Designing a minibinder for an acidic ferredoxin surface

A surface that mixes acidic side chains, exposed backbone and small hydrophobic patches makes competing demands on a binder. Charged and polar groups give up their water reluctantly, while the greasy groups beside them are better off covered. The target here, a ferredoxin family protein from Burkholderiales, posed this problem at a site built largely from loops.

The target sequence: MAYVVTSACINCKHSTCVEVCPTDSFHEGPNMLVIHPEDCIDCAICVPECPERAIFAADEVPPAERESIERNAELADRWPSIMKRSAPMNGYETWRNVGPRWHVLLDYED

The starting design, a helical minibinder of 80 residues: SRRKQVKRFLREHSQEIMKVFLEKGLTPVQGRDAVKEIFAAFEKRPKALLKGHAVFRKLAKKYDNPFELVEAFKNWIKNN

Modelled complex:
Amino acid sequence: MAYVVTSACINCKHSTCVEVCPTDSFHEGPNMLVIHPEDCIDCAICVPECPERAIFAADEVPPAERESIERNAELADRWPSIMKRSAPMNGYETWRNVGPRWHVLLDYED
Amino acid sequence: SRRKQVKRFLREHSQEIMKVFLEKGLTPVQGRDAVKEIFAAFEKRPKALLKGHAVFRKLAKKYDNPFELVEAFKNWIKNN
Repeated sequence: MAYVVTSACINCKHSTCVEVCPTDSFHEGPNMLVIHPEDCIDCAICVPECPERAIFAADEVPPAERESIERNAELADRWPSIMKRSAPMNGYETWRNVGPRWHVLLDYED
Repeated sequence: SRRKQVKRFLREHSQEIMKVFLEKGLTPVQGRDAVKEIFAAFEKRPKALLKGHAVFRKLAKKYDNPFELVEAFKNWIKNN
């Protein structure tokens, strides 16, 4: 069982979770972070560290965010790892409590 | 590989291990550092994985100080 980042992270990227990951399992996209399920050791330490409450155990993901399971696995294979915290995205405050927002997700250009 | 063996062990035990560290007073970053050091120690001594969980539980009963617990466990791994 791995942990996953839900769409609540999109356009926020506080990256406080990165700071506490002992296996450096986080990968960084243009407007979201994801967890590589093969690297996650299920320690759960990142869950309370996220100000947006974006991180869940895969079997506890809210129904509206179920696509996060496939999204994390796929994107972690394509996106670079991130080992050090960075500044949150400008305007993250306006995205709080907007609800599921996978339609806003960005990827790197081909 | 050694790394995959250590990941499997920690997948099974890291929530318990982390819970013990946090209950004994480590901050989340200190807990992260402790697990990272334990990971590295097991990678150098993968045979220690066989008894690692049982020894951790024994040492956790002996040491109330989480920094002493971390050092005792790392030293056991290093020597076994």

Every structure and binding outcome described here was computed, and none was measured. In the starting model, the binder's first helix lay against the target loop around Glu38 to Ile41, and its second helix followed that loop on to Ile45. Its third helix mainly covered the target's Glu19 to Asp24. Each trial was made from, and compared with, the best design so far, called the working design.

Trial 1, Gln15→Asn/Arg32→Gln/Lys36→Pro, was predicted to weaken binding greatly. Gln15, in the binder's second helix, had hydrogen bonded to target Tyr3 and the backbone of Asp42. In its third helix, Arg32 had bonded to the backbone of target Glu19, and Lys36 had formed a salt bridge with target Asp24. The variant could not be placed reliably on the target. Shorter side chains may have fallen out of reach, and proline can disrupt a helix, but these effects could not be separated.

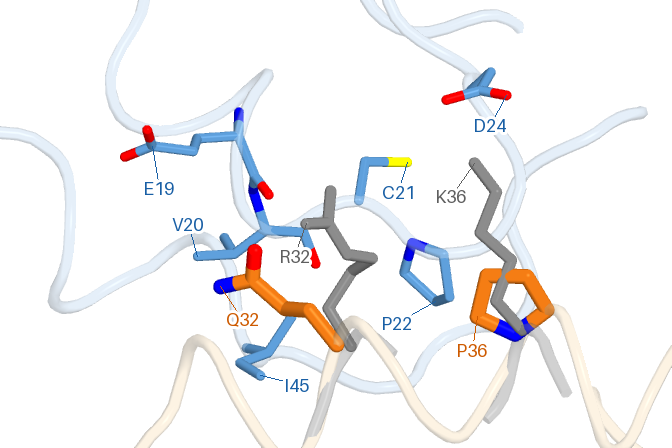
Arg32→Gln and Lys36→Pro laid onto the earlier pose near target Glu19, Pro22 and Asp24, with old side chains in gray, new ones in orange and target residues in blue. Throughout, dashed lines are the polar contacts of just the one model drawn; some don't hold up in repeat predictions, and the text doesn't count them.

In trial 2, Lys7→Asp made a far poorer predicted binder. This lysine in the first helix had formed a salt bridge with target Asp39 and a hydrogen bond to the backbone of Glu38. With aspartate there, no dependable binding mode emerged, probably because a negative charge now faced an already acidic loop.

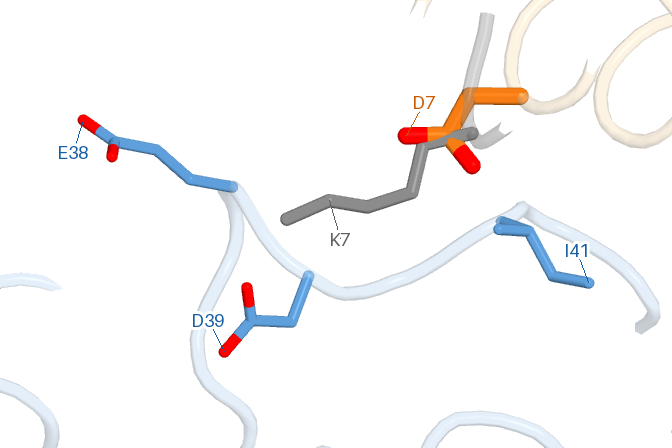
Lys7→Asp beside target Glu38, Asp39 and Ile41.

Trial 3 introduced Gln15→His, and the variant was predicted to bind much more weakly. Besides making its hydrogen bonds, the glutamine had rested against target Asp42, Cys43 and Ala44. Histidine left the complex uncertain. It can also form hydrogen bonds, but its rigid ring may not present them where the flexible amide did.

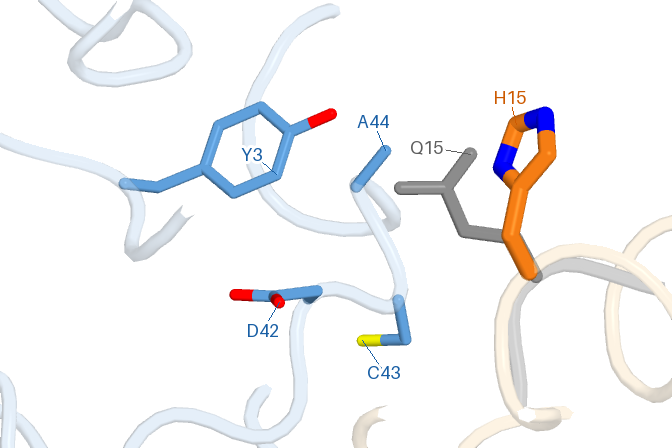
Gln15→His with target Tyr3, Asp42, Cys43 and Ala44.

With Leu10→Met, trial 4 left predicted binding about the same. Both side chains reached from the first helix to target Ile41, suggesting that a hydrophobic group of similar size could do the same job. The working design kept its leucine.

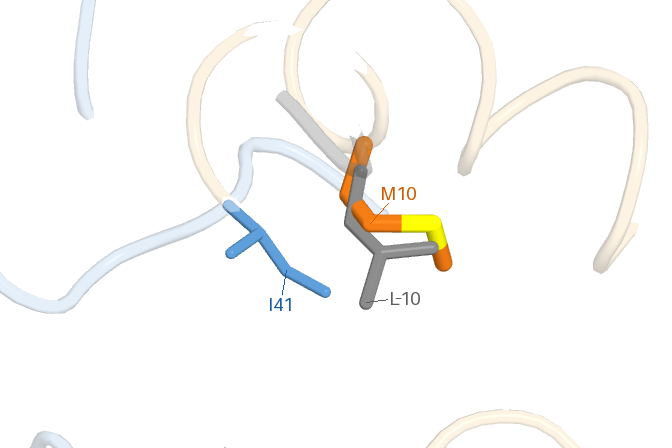
Leu10→Met next to target Ile41.

Trial 5 combined Arg11→His/Gln15→Met/Arg32→Trp and gave a much poorer predicted binder. Arg11, in the binder's first helix, had hydrogen bonded to the backbone of target Glu38 and Cys40 while leaning on Ile41. All the replaced residues had thus gripped target backbone, and without them the model found no convincing arrangement. Lost hydrogen bonds or the bulk of tryptophan could have contributed.

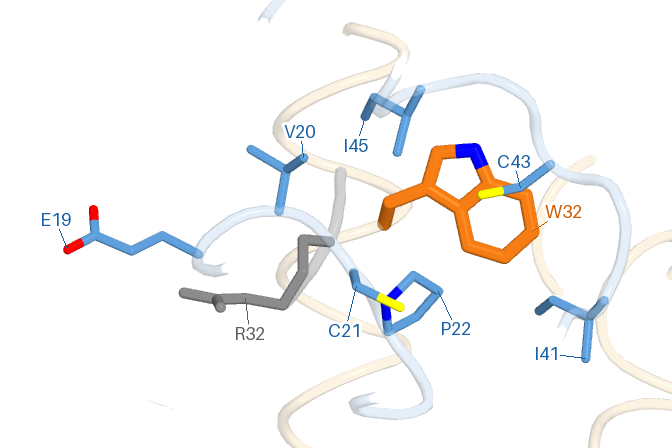
Arg32→Trp among target Glu19, Val20, Cys21 and Pro22.

Gln15→Met alone, in trial 6, was predicted to weaken binding sharply. Methionine has roughly glutamine's reach but lacks the amide that bonded to target Tyr3 and Asp42, and the binder's position became uncertain. Filling the space was apparently not enough.

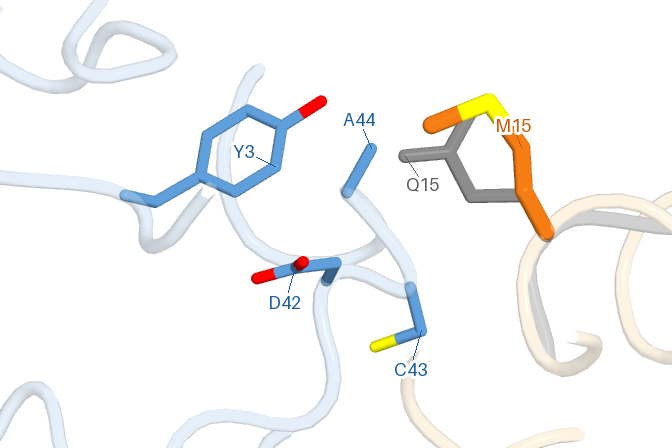
Gln15→Met facing target Tyr3 and Asp42 to Ala44.

The variant in trial 7, Lys7→Arg/Arg11→Val/Pro28→Tyr, was predicted to bind far more weakly. Arginine preserved the charge at position 7, but valine could not reproduce Arg11's hydrogen bonds to the target loop. Tyrosine put a large ring where Pro28, in the binder's third helix, had nestled against target Ile45 and Glu49. No trustworthy complex resulted, and the blame could not be assigned to any one substitution.

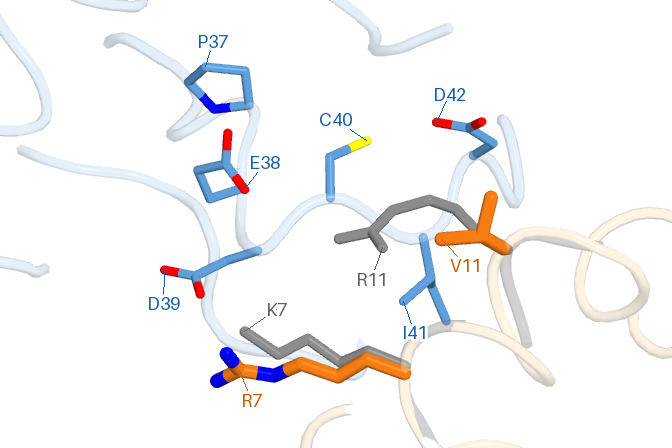
Lys7→Arg and Arg11→Val laid onto the earlier pose beside target Pro37 to Asp42.

Trial 8, Gln15→Phe, produced a poorer predicted binder, though the drop was smaller than with histidine or methionine. The ring touched target Ala44 but gave up the hydrogen bonds to Tyr3 and Asp42, while binder Arg11 gained one to the backbone of target Pro37. Those contacts may have offered partial compensation. Together, the substitutions at position 15 pointed to a preference for glutamine's particular reach and amide.

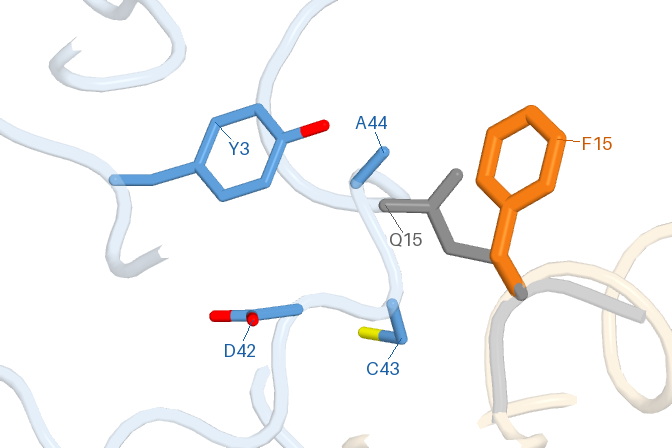
Gln15→Phe near target Tyr3, Asp42, Cys43 and Ala44.

In trial 9, Val20→Ala in the binder's second helix was predicted to strengthen binding. Neither side chain made lasting contact with the target, so the contacts did not explain the gain. Alanine generally suits helices better than valine does, and it may have steadied the helix carrying Gln15. Ala20 entered the working design.

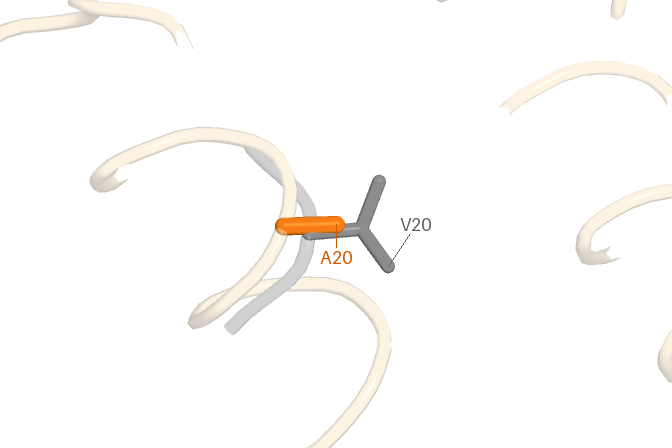
Val20→Ala in the binder, with no target residue close enough to be drawn.

Trial 10 made the substitution Lys7→Leu, and this variant was predicted to bind more tightly. Leucine gave up the lysine's salt bridge and hydrogen bond and simply lay against target Asp39. Meanwhile, binder Arg3 took over the salt bridge to Asp39, and binder Ser14 gained packing against target Ile41. Position 7 evidently did not need a positive charge, perhaps because a neighbor one helical turn away could supply it. Leu7 was carried forward with Ala20.

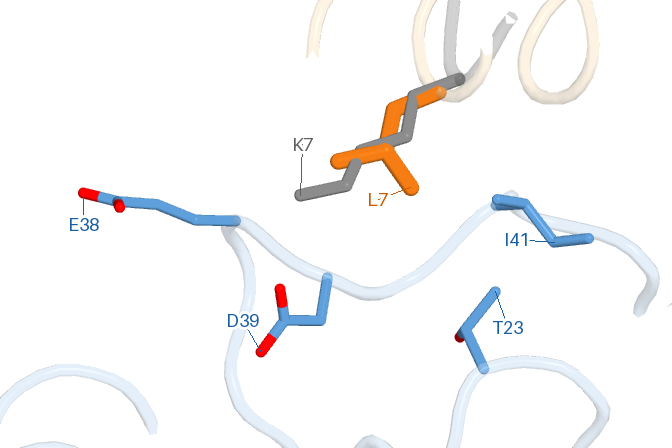
Lys7→Leu with target Thr23, Glu38, Asp39 and Ile41.

Arg11→Ala, in trial 11, was predicted to weaken binding severely. Alanine's methyl group could not replace the hydrogen bonds to the backbone of target Glu38 and Cys40, and it offered little to cover Ile41. The binder no longer docked convincingly. This trial isolated Arg11, whose value probably lay in combining a long chain for packing with a positive, hydrogen-donating tip beside an acidic loop.

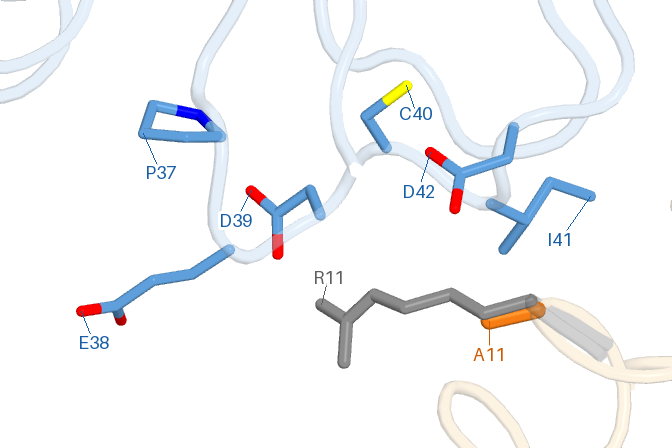
Arg11→Ala against the target loop from Pro37 to Asp42.

Trial 12, Arg11→Leu/Ser14→Val/Arg32→Met, yielded a far poorer predicted binder. Ser14, in the binder's second helix, had bonded to the backbone of target Ile41 and fitted against Ile41 and Cys43. Each substitution swapped a side chain that bonded to target backbone for a hydrophobic one, and the complex became ill defined. Losing Arg11 might have been sufficient, so little could be concluded about the other positions.

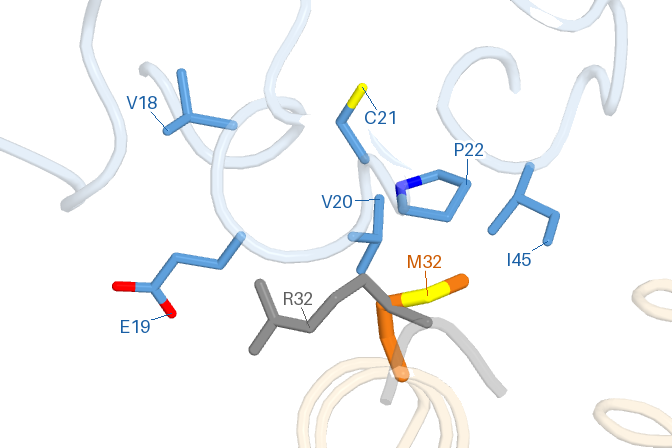
Arg32→Met near target Val18 to Pro22 and Ile45.

In trial 13, Leu26→Phe made essentially no difference to predicted binding. This position lay in a binder loop, where neither residue consistently touched the target, so the larger ring presumably had little to offer. It was not kept.

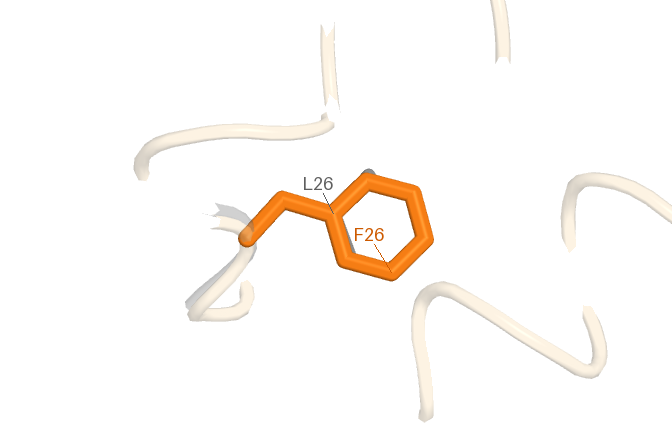
Leu26→Phe, with no target residue near enough to be shown.

Trial 14 brought together Arg11→Tyr/Pro28→Met/Val35→Trp, a variant predicted to bind much more weakly. In the binder's third helix, compact Pro28 and Val35 had sat against target Ile45 and Pro22, respectively. The variant had no reliable placement. Larger side chains may have crowded the interface, but the simultaneous loss of Arg11 left that open.

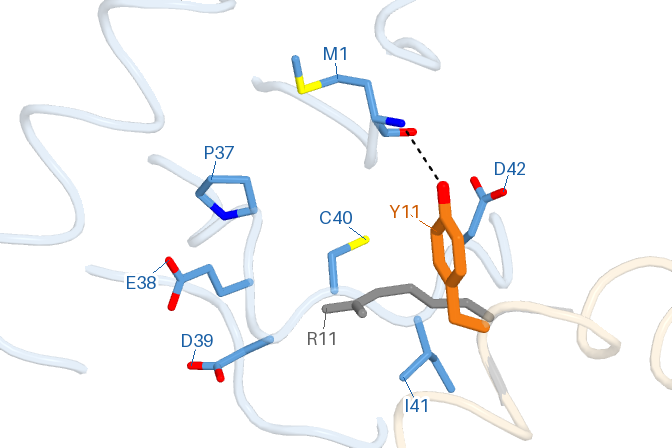
Arg11→Tyr beside target Met1 and Pro37 to Asp42.

For trial 15, Leu7→Lys/Leu10→Gly/Phe39→Leu was predicted to weaken binding greatly. The restored lysine recovered its bonds to target Glu38 and Asp39, while binder Arg3 lost its salt bridge. Glycine hardly reached target Ile41. In the third helix, where Phe39 had rested on target Thr23, leucine only grazed Thr23 and Ile41. Undoing an earlier gain, thinning the packing and putting flexible glycine in a helix could all have played a part.

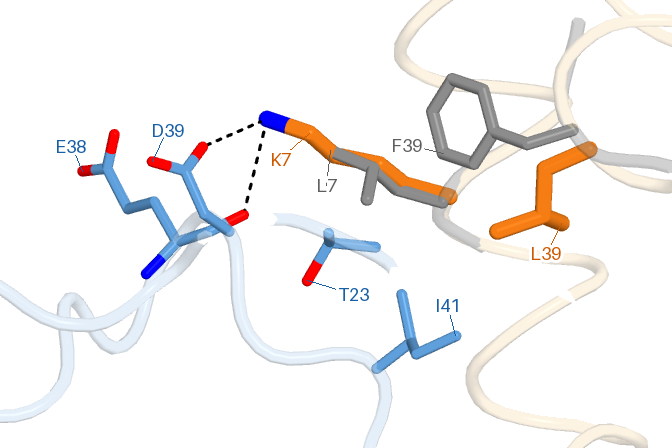
Leu7→Lys and Phe39→Leu near target Thr23, Glu38, Asp39 and Ile41.

Trial 16, Leu10→Gln, gave a much poorer predicted binder. Leucine had packed against target Ile41, and with glutamine the model could not settle on a complex. Since the similarly sized methionine had been tolerated, the likely problem was a polar amide in a hydrophobic spot.

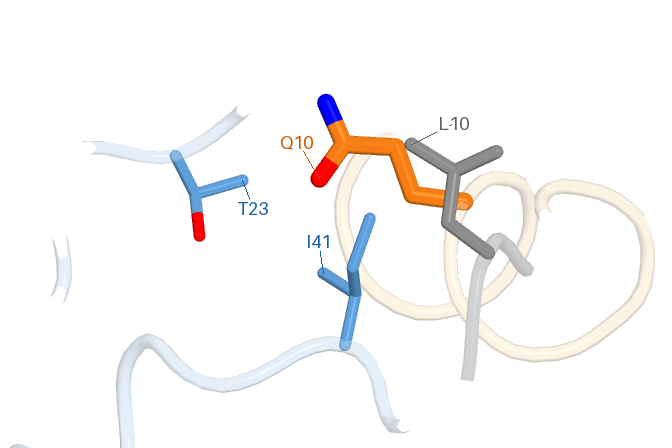
Leu10→Gln with target Thr23 and Ile41.

In trial 17, Glu12→Pro/Phe39→Ile/Lys78→Arg was predicted to strengthen binding. Binder positions 12, in a loop, and 78, in the fifth helix, had no persistent target contact before or after. Ile39 only brushed target Pro22, Thr23 and Ile41, where phenylalanine had packed against Thr23. Elsewhere, binder Leu7 gained packing on target Ile41, Arg11 on target Asp42 and Gln15 on target Ala44. Binder Arg3 lost its salt bridge, and Leu10 its contact with target Ile41. The helices may have settled a little differently, and removing a glutamate may have suited the acidic target, but no substitution could be credited alone. All were kept.

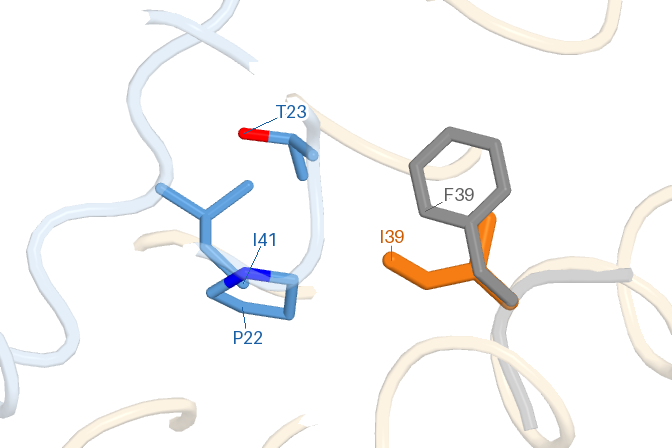
Phe39→Ile near target Pro22, Thr23 and Ile41.

That working design was the best overall. It carried Lys7→Leu/Glu12→Pro/Val20→Ala/Phe39→Ile/Lys78→Arg, had a confidently modelled interface and was predicted to bind far more tightly than the start.

The final sequence: SRRKQVLRFLRPHSQEIMKAFLEKGLTPVQGRDAVKEIIAAFEKRPKALLKGHAVFRKLAKKYDNPFELVEAFKNWIRNN

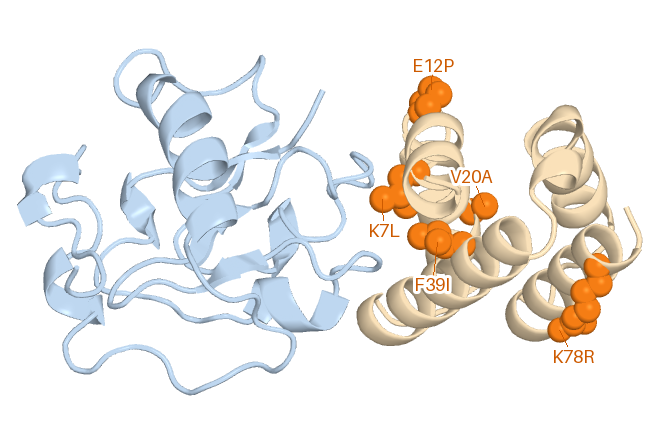
The final complex, with the target in pale blue, the binder in pale orange and side chains that differ from the start as orange spheres.

Against this target, the predictions favored a binder that hydrogen bonded to exposed backbone. The clearest needs were arginine at binder position 11, reaching target Glu38 and Cys40, and glutamine at 15, reaching target Asp42 as well as Tyr3. The binder's small Ser14 and long Arg32 also bonded to backbone, and its Lys36 paired with target Asp24, although none of these was changed alone.

Around those polar anchors, the favored design used moderately sized nonpolar side chains: Leu7 against target Asp39 and Ile41, Met18, Leu22 and Pro28 around target Ile45, and Val35 on target Pro22. The predictions also preferred leucine or methionine at binder position 10, although its direct contact was gone in the final model, and alanine over valine at 20. They argued against an acid at 7, a polar residue at 10, and every tested replacement of Arg11 or Gln15.